# Side-chain replacements in a nanobody designed against an archaeal ATP synthase subunit

The target was subunit D of an archaeal A-type ATP synthase.

Target sequence: MAELLNVKPTRMELLNLKRRITLAKKGHKLLKDKQDALVMEFFTIYDEALRLREELNEKMMEAFKALQRAEIDVGTLRMKEISLSVKPNREVEVKTRNVMGVPVPLIEAESFKRSAGERGYAFVSSSARVDLAAEKFEEVLDLAVRLAEVEETLKRLAKEIEVTKRRVNALEYIIIPRMEATVKFIKQRLDEMERENFFRLKRVKALIEARSGS

Starting nanobody, numbered sequentially along the chain: QVQLQESGGGLVMTGGSLRLSCAVSGRTASLFGMAWFRQAPGKEREFVSGMSWSGANTYSADSVKDRFTISRDKTKNTVYLQMNSLKPEDTAVYYCAATRLIPLFRHFPEDDYDYWGQGTQVTVSS

Predicted structure:
């Protein structure tokens, strides 16, 4: 049995409650449509994450092969020396933008891809294979940042789906049924009061007519 | 730094086909959501078709949905727009655009696109 709202059984409260039910049903439909759209978008972005991870893996393999070739050219000790002279990367800034109520990450960073002069190691002491290896790892970093954005977007979509589902369920199984049961109760109570007043008025009329006949 | 260069525009008869190309240089196209926009004389620029970073998800405006197909060649770092069953109302300058943003809910405002090509003219005659 649904729990009733605590409202007075008046015609005004009945009309107000019916209006509230109409608004609640409109809200339920809008939230349900939002839930369906979020779920569809979640799986679209999930597929993007899987495919982006595949591309990152492929680029990582290419980068390690390039590194191995560079080590053959200059030797392991020389490669370690070169790695210690590499300039630090730029900072990564994370911002949020709101798209249709969902906060979506935006990672702002300049490209990790740099020219040979920007990398900081000496041209005279390096080989073209070192330059190629550096370029490949810089591409890997660019893709890794993109994957991080996509994965965080998935987390935010999942959170919004959870929130929306709870709101849909509360309206569908608790709030709307409670208001509908209350409307039914108020209508029954007002009908009872009308019948009681009708009998009372008939009794008063009969008493008035009895006095007048005297 | 990303540079976009469109090609493949021209004059075509109603019912004909064209394939537009967008060469992406400076960075891999996989870092960007790619899209085609068009601007007819006297009208605002409008979204035509878009593609996700992976190339797996594509989206098209309802007006071209069954006629235009966006695709990509990763080895050439080039994005294509295959336009079939062309109509005179398709006459416009077509622009290639790129964004780092994730386009959610098929929402493609032109302000979200940071990189634009110069445009290529497509004219469909009766």
């Amino acid at each position: 049995m649904a729990e009733l709202l605590n409202v007075k059984p008046t015609r005004m409260e009945l009309l107000n409650l019916k209006r509230r039910i109409t608004l609640a049903k409109k809200g339920h439909k809008l939230l349900k449509d939002k839930q369906d759209a979020l779920v569809m978008e979640f799986f679209t972005i999930y597929d993007e994450a899987l495919r982006l991870r595949e591309e990152l893996n492929e680029k990582m393999m290419e980068a390690f092969k390039a590194l191995q070739r560079a080590e053959i050219d200059v030797g392991t000790l020389r490669m370690k020396e070169i790695s210690l002279s590499v300039k630090p990367n730029r900072e990564v800034e994370v911002k949020t933008r709101n798209v249709m109520g969902v906060p979506v990450p935006l990672i702002e960073a300049e490209s990790f891809k740099r020219s040979a002069g920007e990398r900081g190691y000496a041209f005279v002491s390096s080989s073209a294979r070192v330059d190629l290896a550096a370029e490949k790892f810089e591409e890997v970093l660019d893709l890794a940042v993109r994957l991080a954005e996509v994965e965080e977007t998935l987390k935010r979509l999942a959170k919004e789906i959870e929130v929306t589902k709870r709101r849909v369920n509360a309206l569908e199984y608790i709030i709307i049924p409670r208001m509908e049961a209350t409307v039914k109760f108020i209508k029954q109570r007002l009908d009872e009061m009308e019948r009681e007043n009708f009998f009372r008025l008939k009794r008063v009329k009969a008493l008035i007519e009895a006095r007048s006949g005297s | 730094q990303v540079q976009l260069q469109e090609s493949g525009g021209g004059l075509v008869m109603t019912g004909g086909s064209l394939r537009l190309s967008c060469a992406v240089s400076g960075r891999t196209a996989s870092l960007f959501g790619m899209a085609w926009f068009r601007q007819a004389p006297g009208k605002e620029r409008e979204f035509v078709s878009g593609m996700s970073w992976s190339g797996a998800n594509t989206y098209s405006a309802d007006s071209v949905k069954d006629r235009f197909t966006i695709s990509r060649d990763k080895t050439k770092n080039t994005v294509y727009l295959q336009m079939n069953s062309l109509k005179p109302e398709d006459t416009a300058v077509y622009y290639c655009a790129a964004t780092r943003l994730i386009p959610l809910f098929r929402h493609f405002p032109e302000d979200d696109y940071d990189y634009w090509g110069q445009g290529t003219q497509v004219t469909v005659s009766s």

All structures and binding effects here were predicted by computer rather than measured.

## 1. Y59R and F105I

In the starting nanobody, the first template, Y59 in CDR2 grazed target T44. F105 in CDR3 lay against target A37, L38, E41 and M100, with a backbone hydrogen bond to E41. The predicted takeaway for Y59R with F105I was that binding deteriorated.

R59 found no steady partner, while I105 met target M40, E41 and T44 without the hydrogen bond. Losing the ring's nonpolar contacts may have contributed.

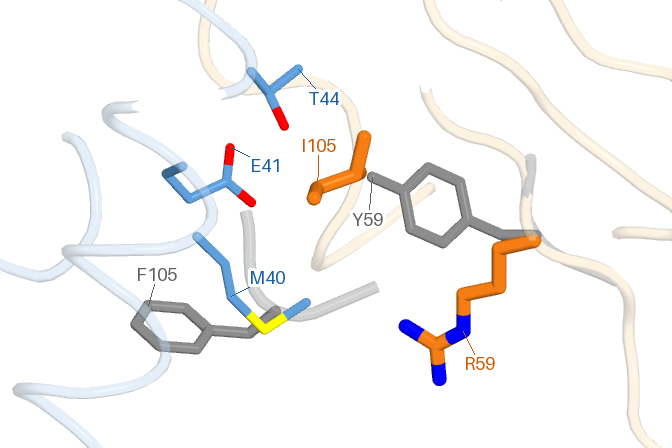
F105I and Y59R near target M40, E41 and T44 (blue), with old side chains (gray) overlaid on the new pose and its side chains (orange). Throughout, dashed lines are the polar contacts of just the one model drawn; only those that persist from model to model count as bonds in the text.

## 2. L31W and D112E

Binder L31 in CDR1 touched target D142 and L143 and made a backbone hydrogen bond to R146; binder D112 skimmed target R97. In the modelled complex, L31W with D112E reduced affinity.

W31 rested on target L143 and R146 without that bond, and E112 stayed peripheral. The pose shifted, possibly to accommodate the bulky indole.

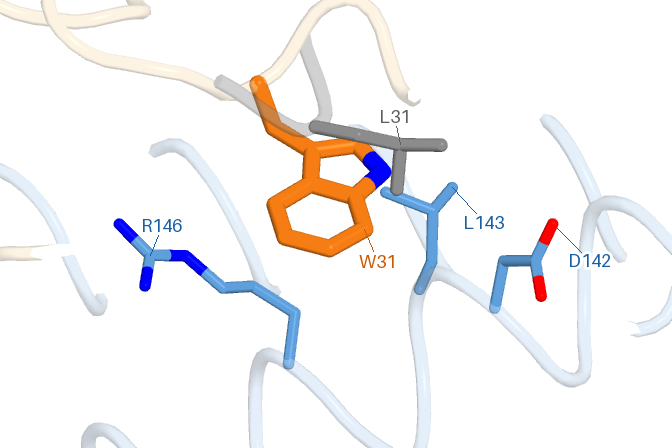
L31W beside target D142, L143 and R146.

## 3. L104M and F105R

Binder L104 sat among target E41, I45, V99 and V104, next to the patch under binder F105. The L104M and F105R variant showed essentially unchanged predicted binding.

M104 kept only target E41, while R105 touched target M40 and E41 and retained the backbone bond. New packing elsewhere, including binder I102 against target I45, may have compensated. The template stood.

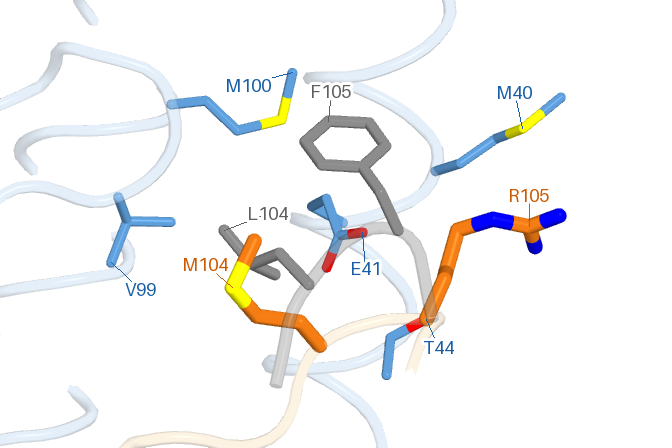
L104M and F105R near target M40, E41, V99 and M100, with the old binder overlaid on the new pose.

## 4. N57D and L101Y

Binder N57 touched target T44 and hydrogen-bonded to E48, and binder L101 leaned on target R97 and L106. Against the template, N57D with L101Y was predicted to lose on binding.

D57 kept only faint contact, and Y101 exchanged target L106 for V99. Aspartate lacks asparagine's hydrogen-bond donor, so it plausibly suited the acidic target E48 less well.

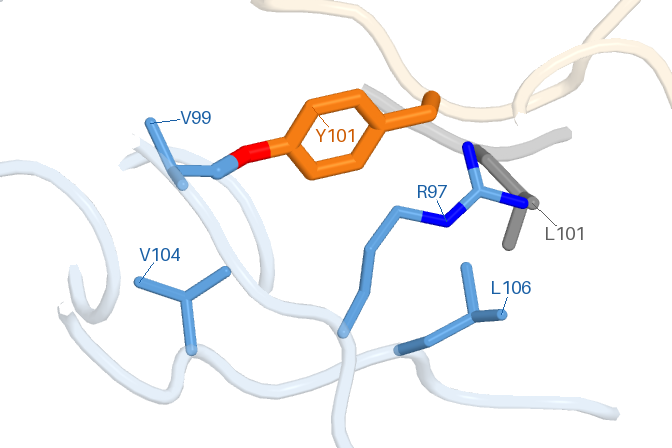
L101Y among target R97, V99, V104 and L106.

## 5. S52N and N57M

In CDR2, S52 and N57 both hydrogen-bonded to target E48. With S52N and N57M, predicted binding weakened sharply.

The nanobody could not be placed reliably, leaving its contacts unknown. Disturbing two partners of one carboxylate was a possible cause.

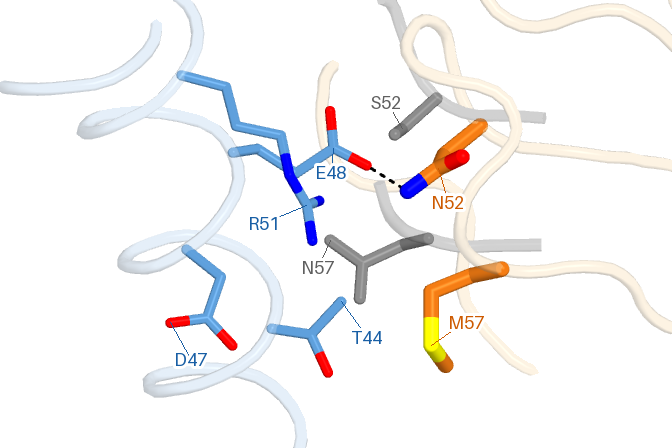
S52N and N57M with target T44, D47, E48 and R51.

## 6. R27N and F105T

Binder R27 in CDR1 touched target S111 and formed a salt bridge with D142, while binder F105 covered the patch around target L38. For R27N with F105T, the computed verdict was that binding deteriorated.

N27 kept only target S111, and T105 only the backbone bond to target E41. The pose moved, and binder R100 lost its salt bridge to target E149. Lost charge pairing and lost packing could both have mattered.

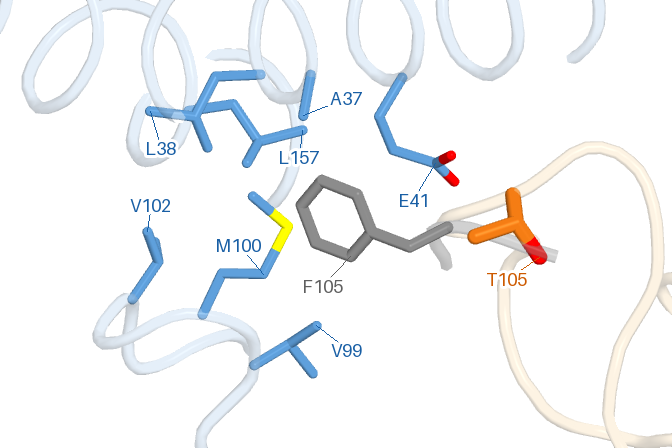
F105T near target A37, L38, E41 and M100.

## 7. L101F and D112I

In CDR3, L101 contacted target R97 and L106, whereas D112 only brushed target R97. For the modelled complex, L101F with D112I was an affinity-reducing change.

Both new residues kept the same partners, although binder N57 slipped off target T44. The contacts did not clearly explain the decline.

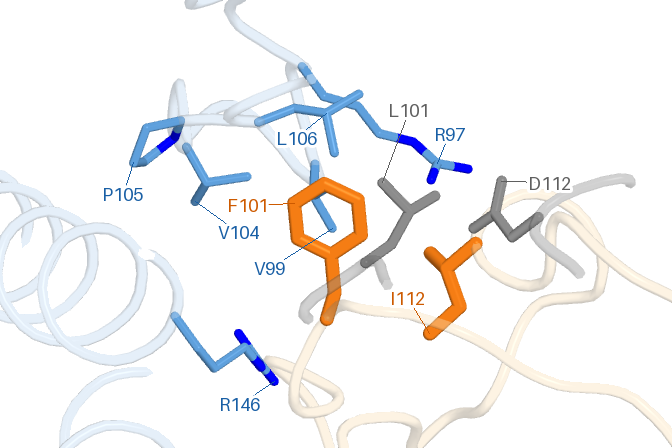
L101F and D112I near target R97, V99 and L106.

## 8. N57R and L101G

Binder N57 linked CDR2 to target T44 and E48, and binder L101 linked CDR3 to target R97 and L106. The N57R and L101G variant showed far poorer predicted binding.

No dependable pose emerged. Glycine may have loosened CDR3, or the long arginine may have fitted badly.

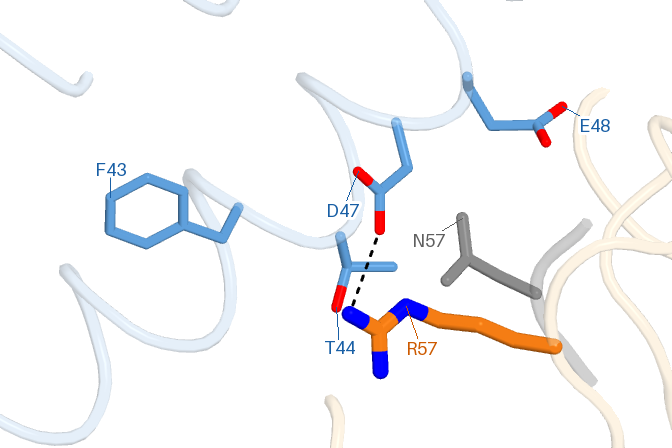
N57R with target F43, T44, D47 and E48.

## 9. A56M and R100E

Binder A56 touched target R51. Binder R100 formed a salt bridge with target E149, lay against the like-charged R146, and made backbone-mediated hydrogen bonds with I107 and R146. Against the template, A56M with R100E was expected to lose heavily on binding.

The resulting pose was uncertain. Reversing the charge could have turned attraction to target E149 into repulsion, though the methionine's effect could not be separated.

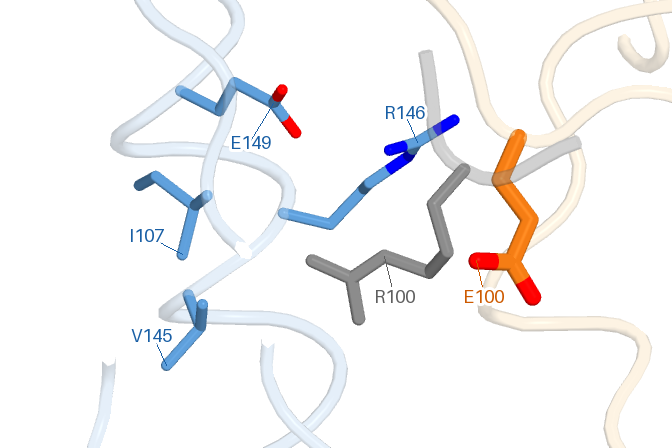
R100E with target I107, V145, R146 and E149.

## 10. F32Y and G33D

Neither F32 nor G33 in CDR1 had a steady target contact. With F32Y and G33D, computed binding weakened.

Y32 remained unengaged, but D33 formed a salt bridge with target R146, and binder R27 gained one with target E118. Meanwhile, CDR2 lost packing against target T44 and E48. Charged groups shed water to pair, so the new bridges may have returned too little to cover that loss.

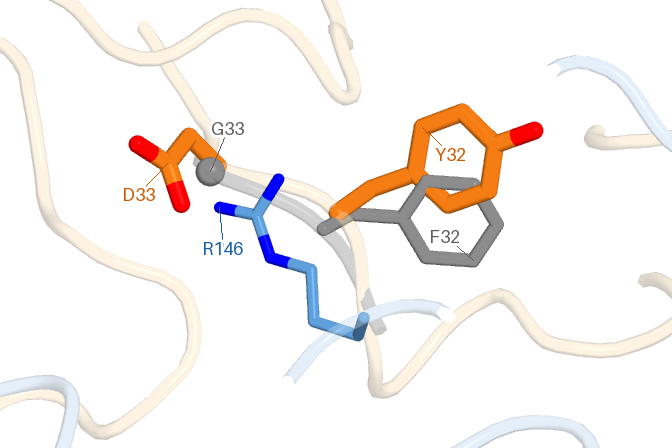
F32Y and G33D beside target R146.

## 11. G26K and S52G

Binder G26 skimmed target K113, and binder S52 hydrogen-bonded to target E48. The takeaway for G26K with S52G was that predicted binding held steady.

Both new residues made only glancing contacts. Binder W53 gained a backbone hydrogen bond to target E48, perhaps standing in for the serine hydroxyl. Neither replacement was kept.

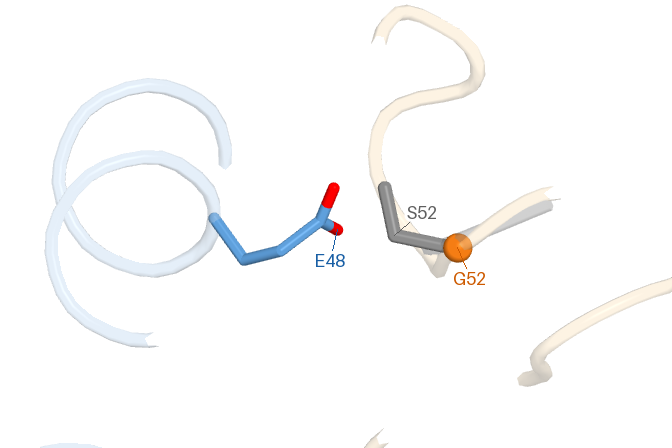
S52G beside target E48.

## 12. I102T and L104T

Binder I102 rested on target E149 and V150, with a backbone hydrogen bond to R97; binder L104 touched target E41, I45, V99 and V104. In the modelled complex, I102T with L104T was roughly affinity-neutral.

T102 kept the backbone bond and added a hydrogen bond to target E149, while T104 retained only target E41. The polar gain may have offset the thinner packing. The template stayed.

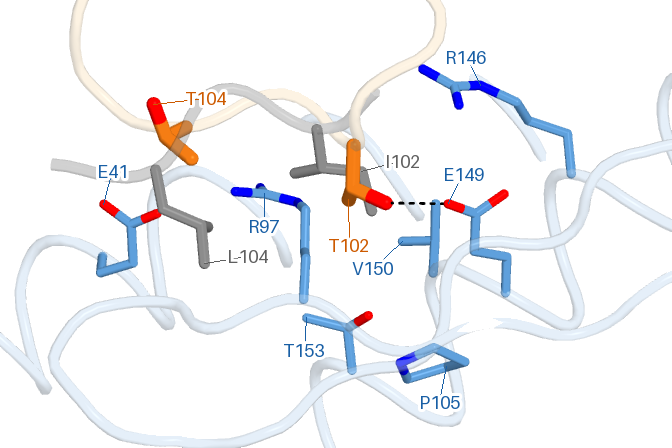
I102T and L104T among target E41, R97, E149 and V150.

## 13. R100Y and L101F

Binder R100 paired with target E149, and its neighbour L101 lay on target R97 and L106. The R100Y and L101F variant showed much poorer predicted binding.

No trustworthy placement was found. Two adjacent rings may have been hard to accommodate, and tyrosine could not supply arginine's charge.

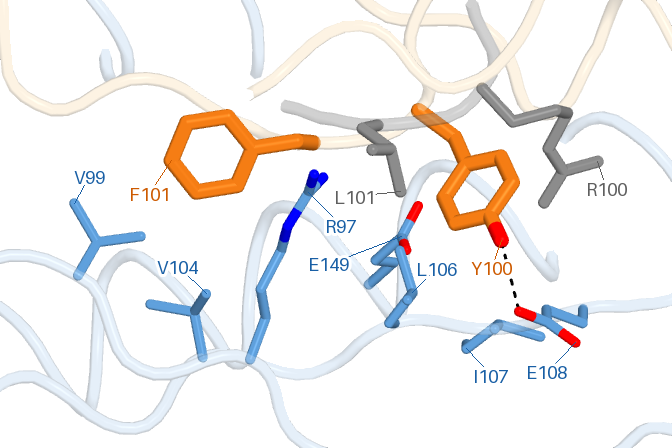
R100Y and L101F with target R97, L106, I107 and E149.

## 14. F32H and S52Y

Binder F32 lacked a steady partner, and binder S52 engaged only target E48. Against the template, F32H with S52Y was predicted to win on binding.

In a shifted pose, H32 met target R146 and hydrogen-bonded to E149, while Y52 spread across target T44, I45 and E48. Binder R100 lost both its bridge to target E149 and its closeness to the positive R146. Histidine's polar ring and tyrosine's broad face could each have helped. This design became the template.

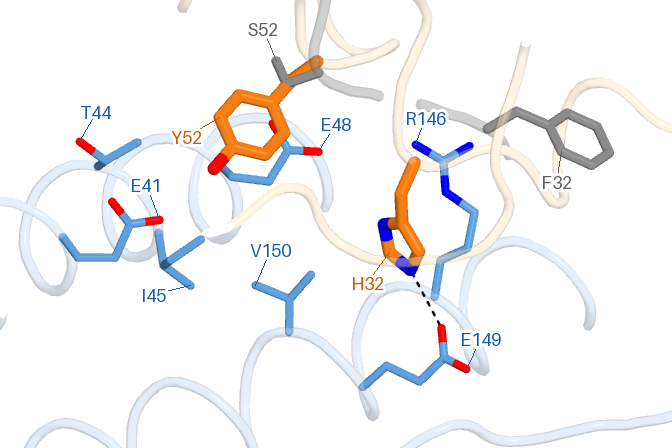
F32H and S52Y near target T44, I45, E48, R146 and E149.

## 15. R27N and P103W

In the new template, R27 touched target S111, paired with D142 and hydrogen-bonded to the backbone of A109. Binder P103 grazed target E41 and I45. For R27N with P103W, the predicted verdict was that binding deteriorated greatly.

N27 held only a hydrogen bond to target S111, and W103 added no firm contact. Losing the salt bridge, or proline's restraint on the loop, may have been responsible.

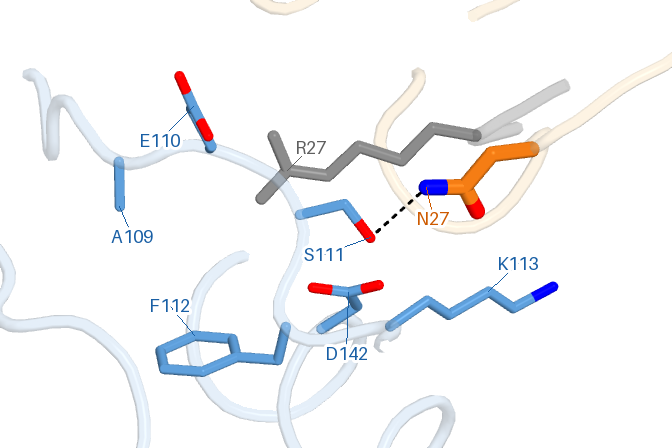
R27N near target A109, S111 and D142.

## 16. Y52D and R100G

Binder Y52 covered target T44, I45 and E48, while binder R100 now only brushed target L106, I107, E108 and E149. In the modelled complex, Y52D with R100G strongly reduced affinity.

D52 retained only target E48, placing two negative charges together, and G100 made little contact. Repulsion and lost ring packing were plausible causes, as was a floppier CDR3.

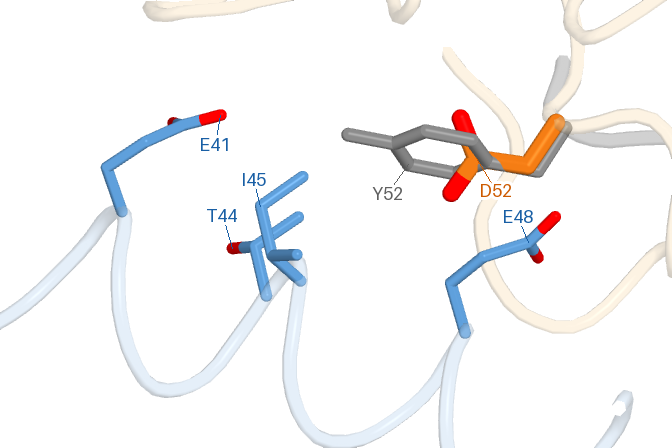
Y52D beside target E41, T44, I45 and E48.

## 17. L101I and I102L

Binder L101 touched target R97 and L106; binder I102 touched target E149 and V150 and made a backbone bond to R97. The L101I and I102L variant showed better predicted binding.

I101 kept target R97. L102 preserved the backbone bond and settled against target I45, V150 and T153, while binder F105 reached target L157. Leucine and isoleucine differ in branching rather than size, so a closer fit was the likely reason. Both replacements entered the template.

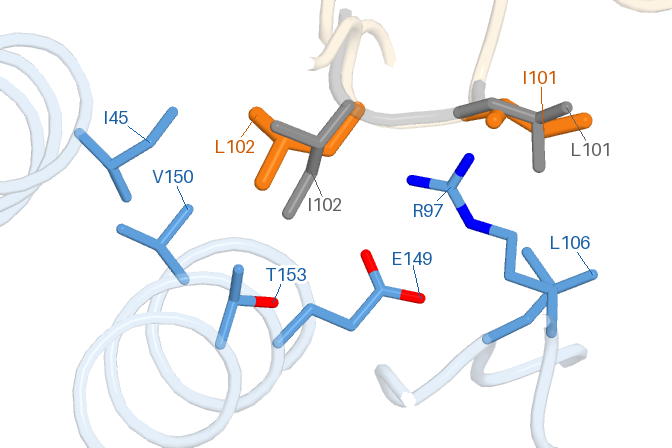
L101I and I102L among target I45, R97, L106, V150 and T153.

## 18. R27Y and L104G

Binder R27 still touched target S111 and paired with D142, and binder L104 nestled among target E41, I45, V99, V104 and T153. Against the template, R27Y with L104G was predicted to lose by a wide margin.

Y27 lay along target E110, S111 and D142, trading the salt bridge for a hydrogen bond. G104 scarcely reached the target, and binder F105 lost target L38, V99 and M100. Emptying this nonpolar patch probably hurt, though the lost charge may have too.

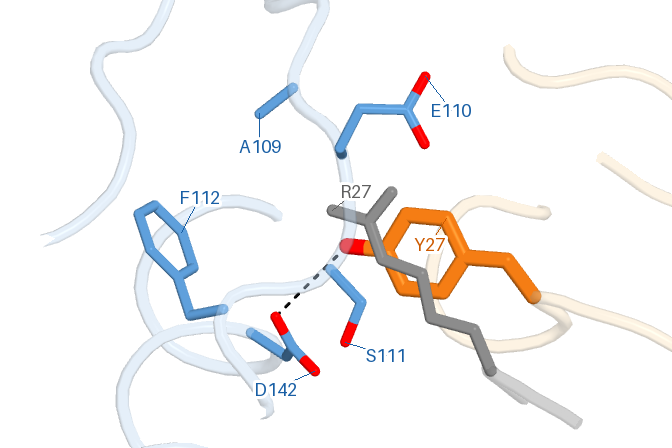
R27Y near target E110, S111 and D142.

## The final design and what the target favored

Design 17 was the best overall. It carried F32H, S52Y, L101I and I102L, had a confidently modelled interface, and was predicted to bind far better than the starting nanobody.

Final sequence: QVQLQESGGGLVMTGGSLRLSCAVSGRTASLHGMAWFRQAPGKEREFVSGMYWSGANTYSADSVKDRFTISRDKTKNTVYLQMNSLKPEDTAVYYCAATRILPLFRHFPEDDYDYWGQGTQVTVSS

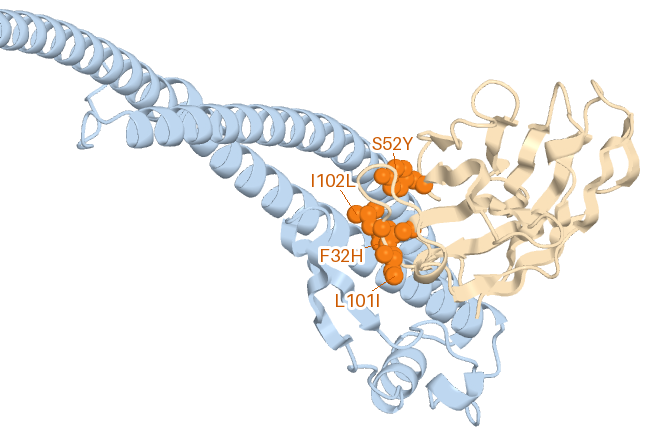
The whole final complex, with the target pale blue, the binder pale orange and the side chains that differ from the start as orange spheres.

Because replacements came in pairs, preferences at single positions remained inferences. The predictions favored a nonpolar CDR3: I101 against target R97, L102 against target I45, V150 and T153, and L104 and F105 over the patch including target L38, V99 and M100. Methionine or threonine at binder position 104 and arginine at 105 appeared in ties, suggesting some tolerance.

Around that core, the predictions favored a broad aromatic side chain at binder position 52 over target T44, I45 and E48, and a hydrogen-bonding histidine at binder position 32 facing target E149. They also favored keeping binder R27 as a positive partner for target D142, and the neutral, polar S54 and N57 as partners for target E48 and D47, respectively.

The predictions argued against an acid facing target E48, a bulky ring at binder position 31 or 101, glycine at 101 or 104, and a short branched side chain at 105. Every design that replaced binder R27, N57 or R100 also fared worse, so all three appeared worth keeping, even R100 after its direct contacts had faded.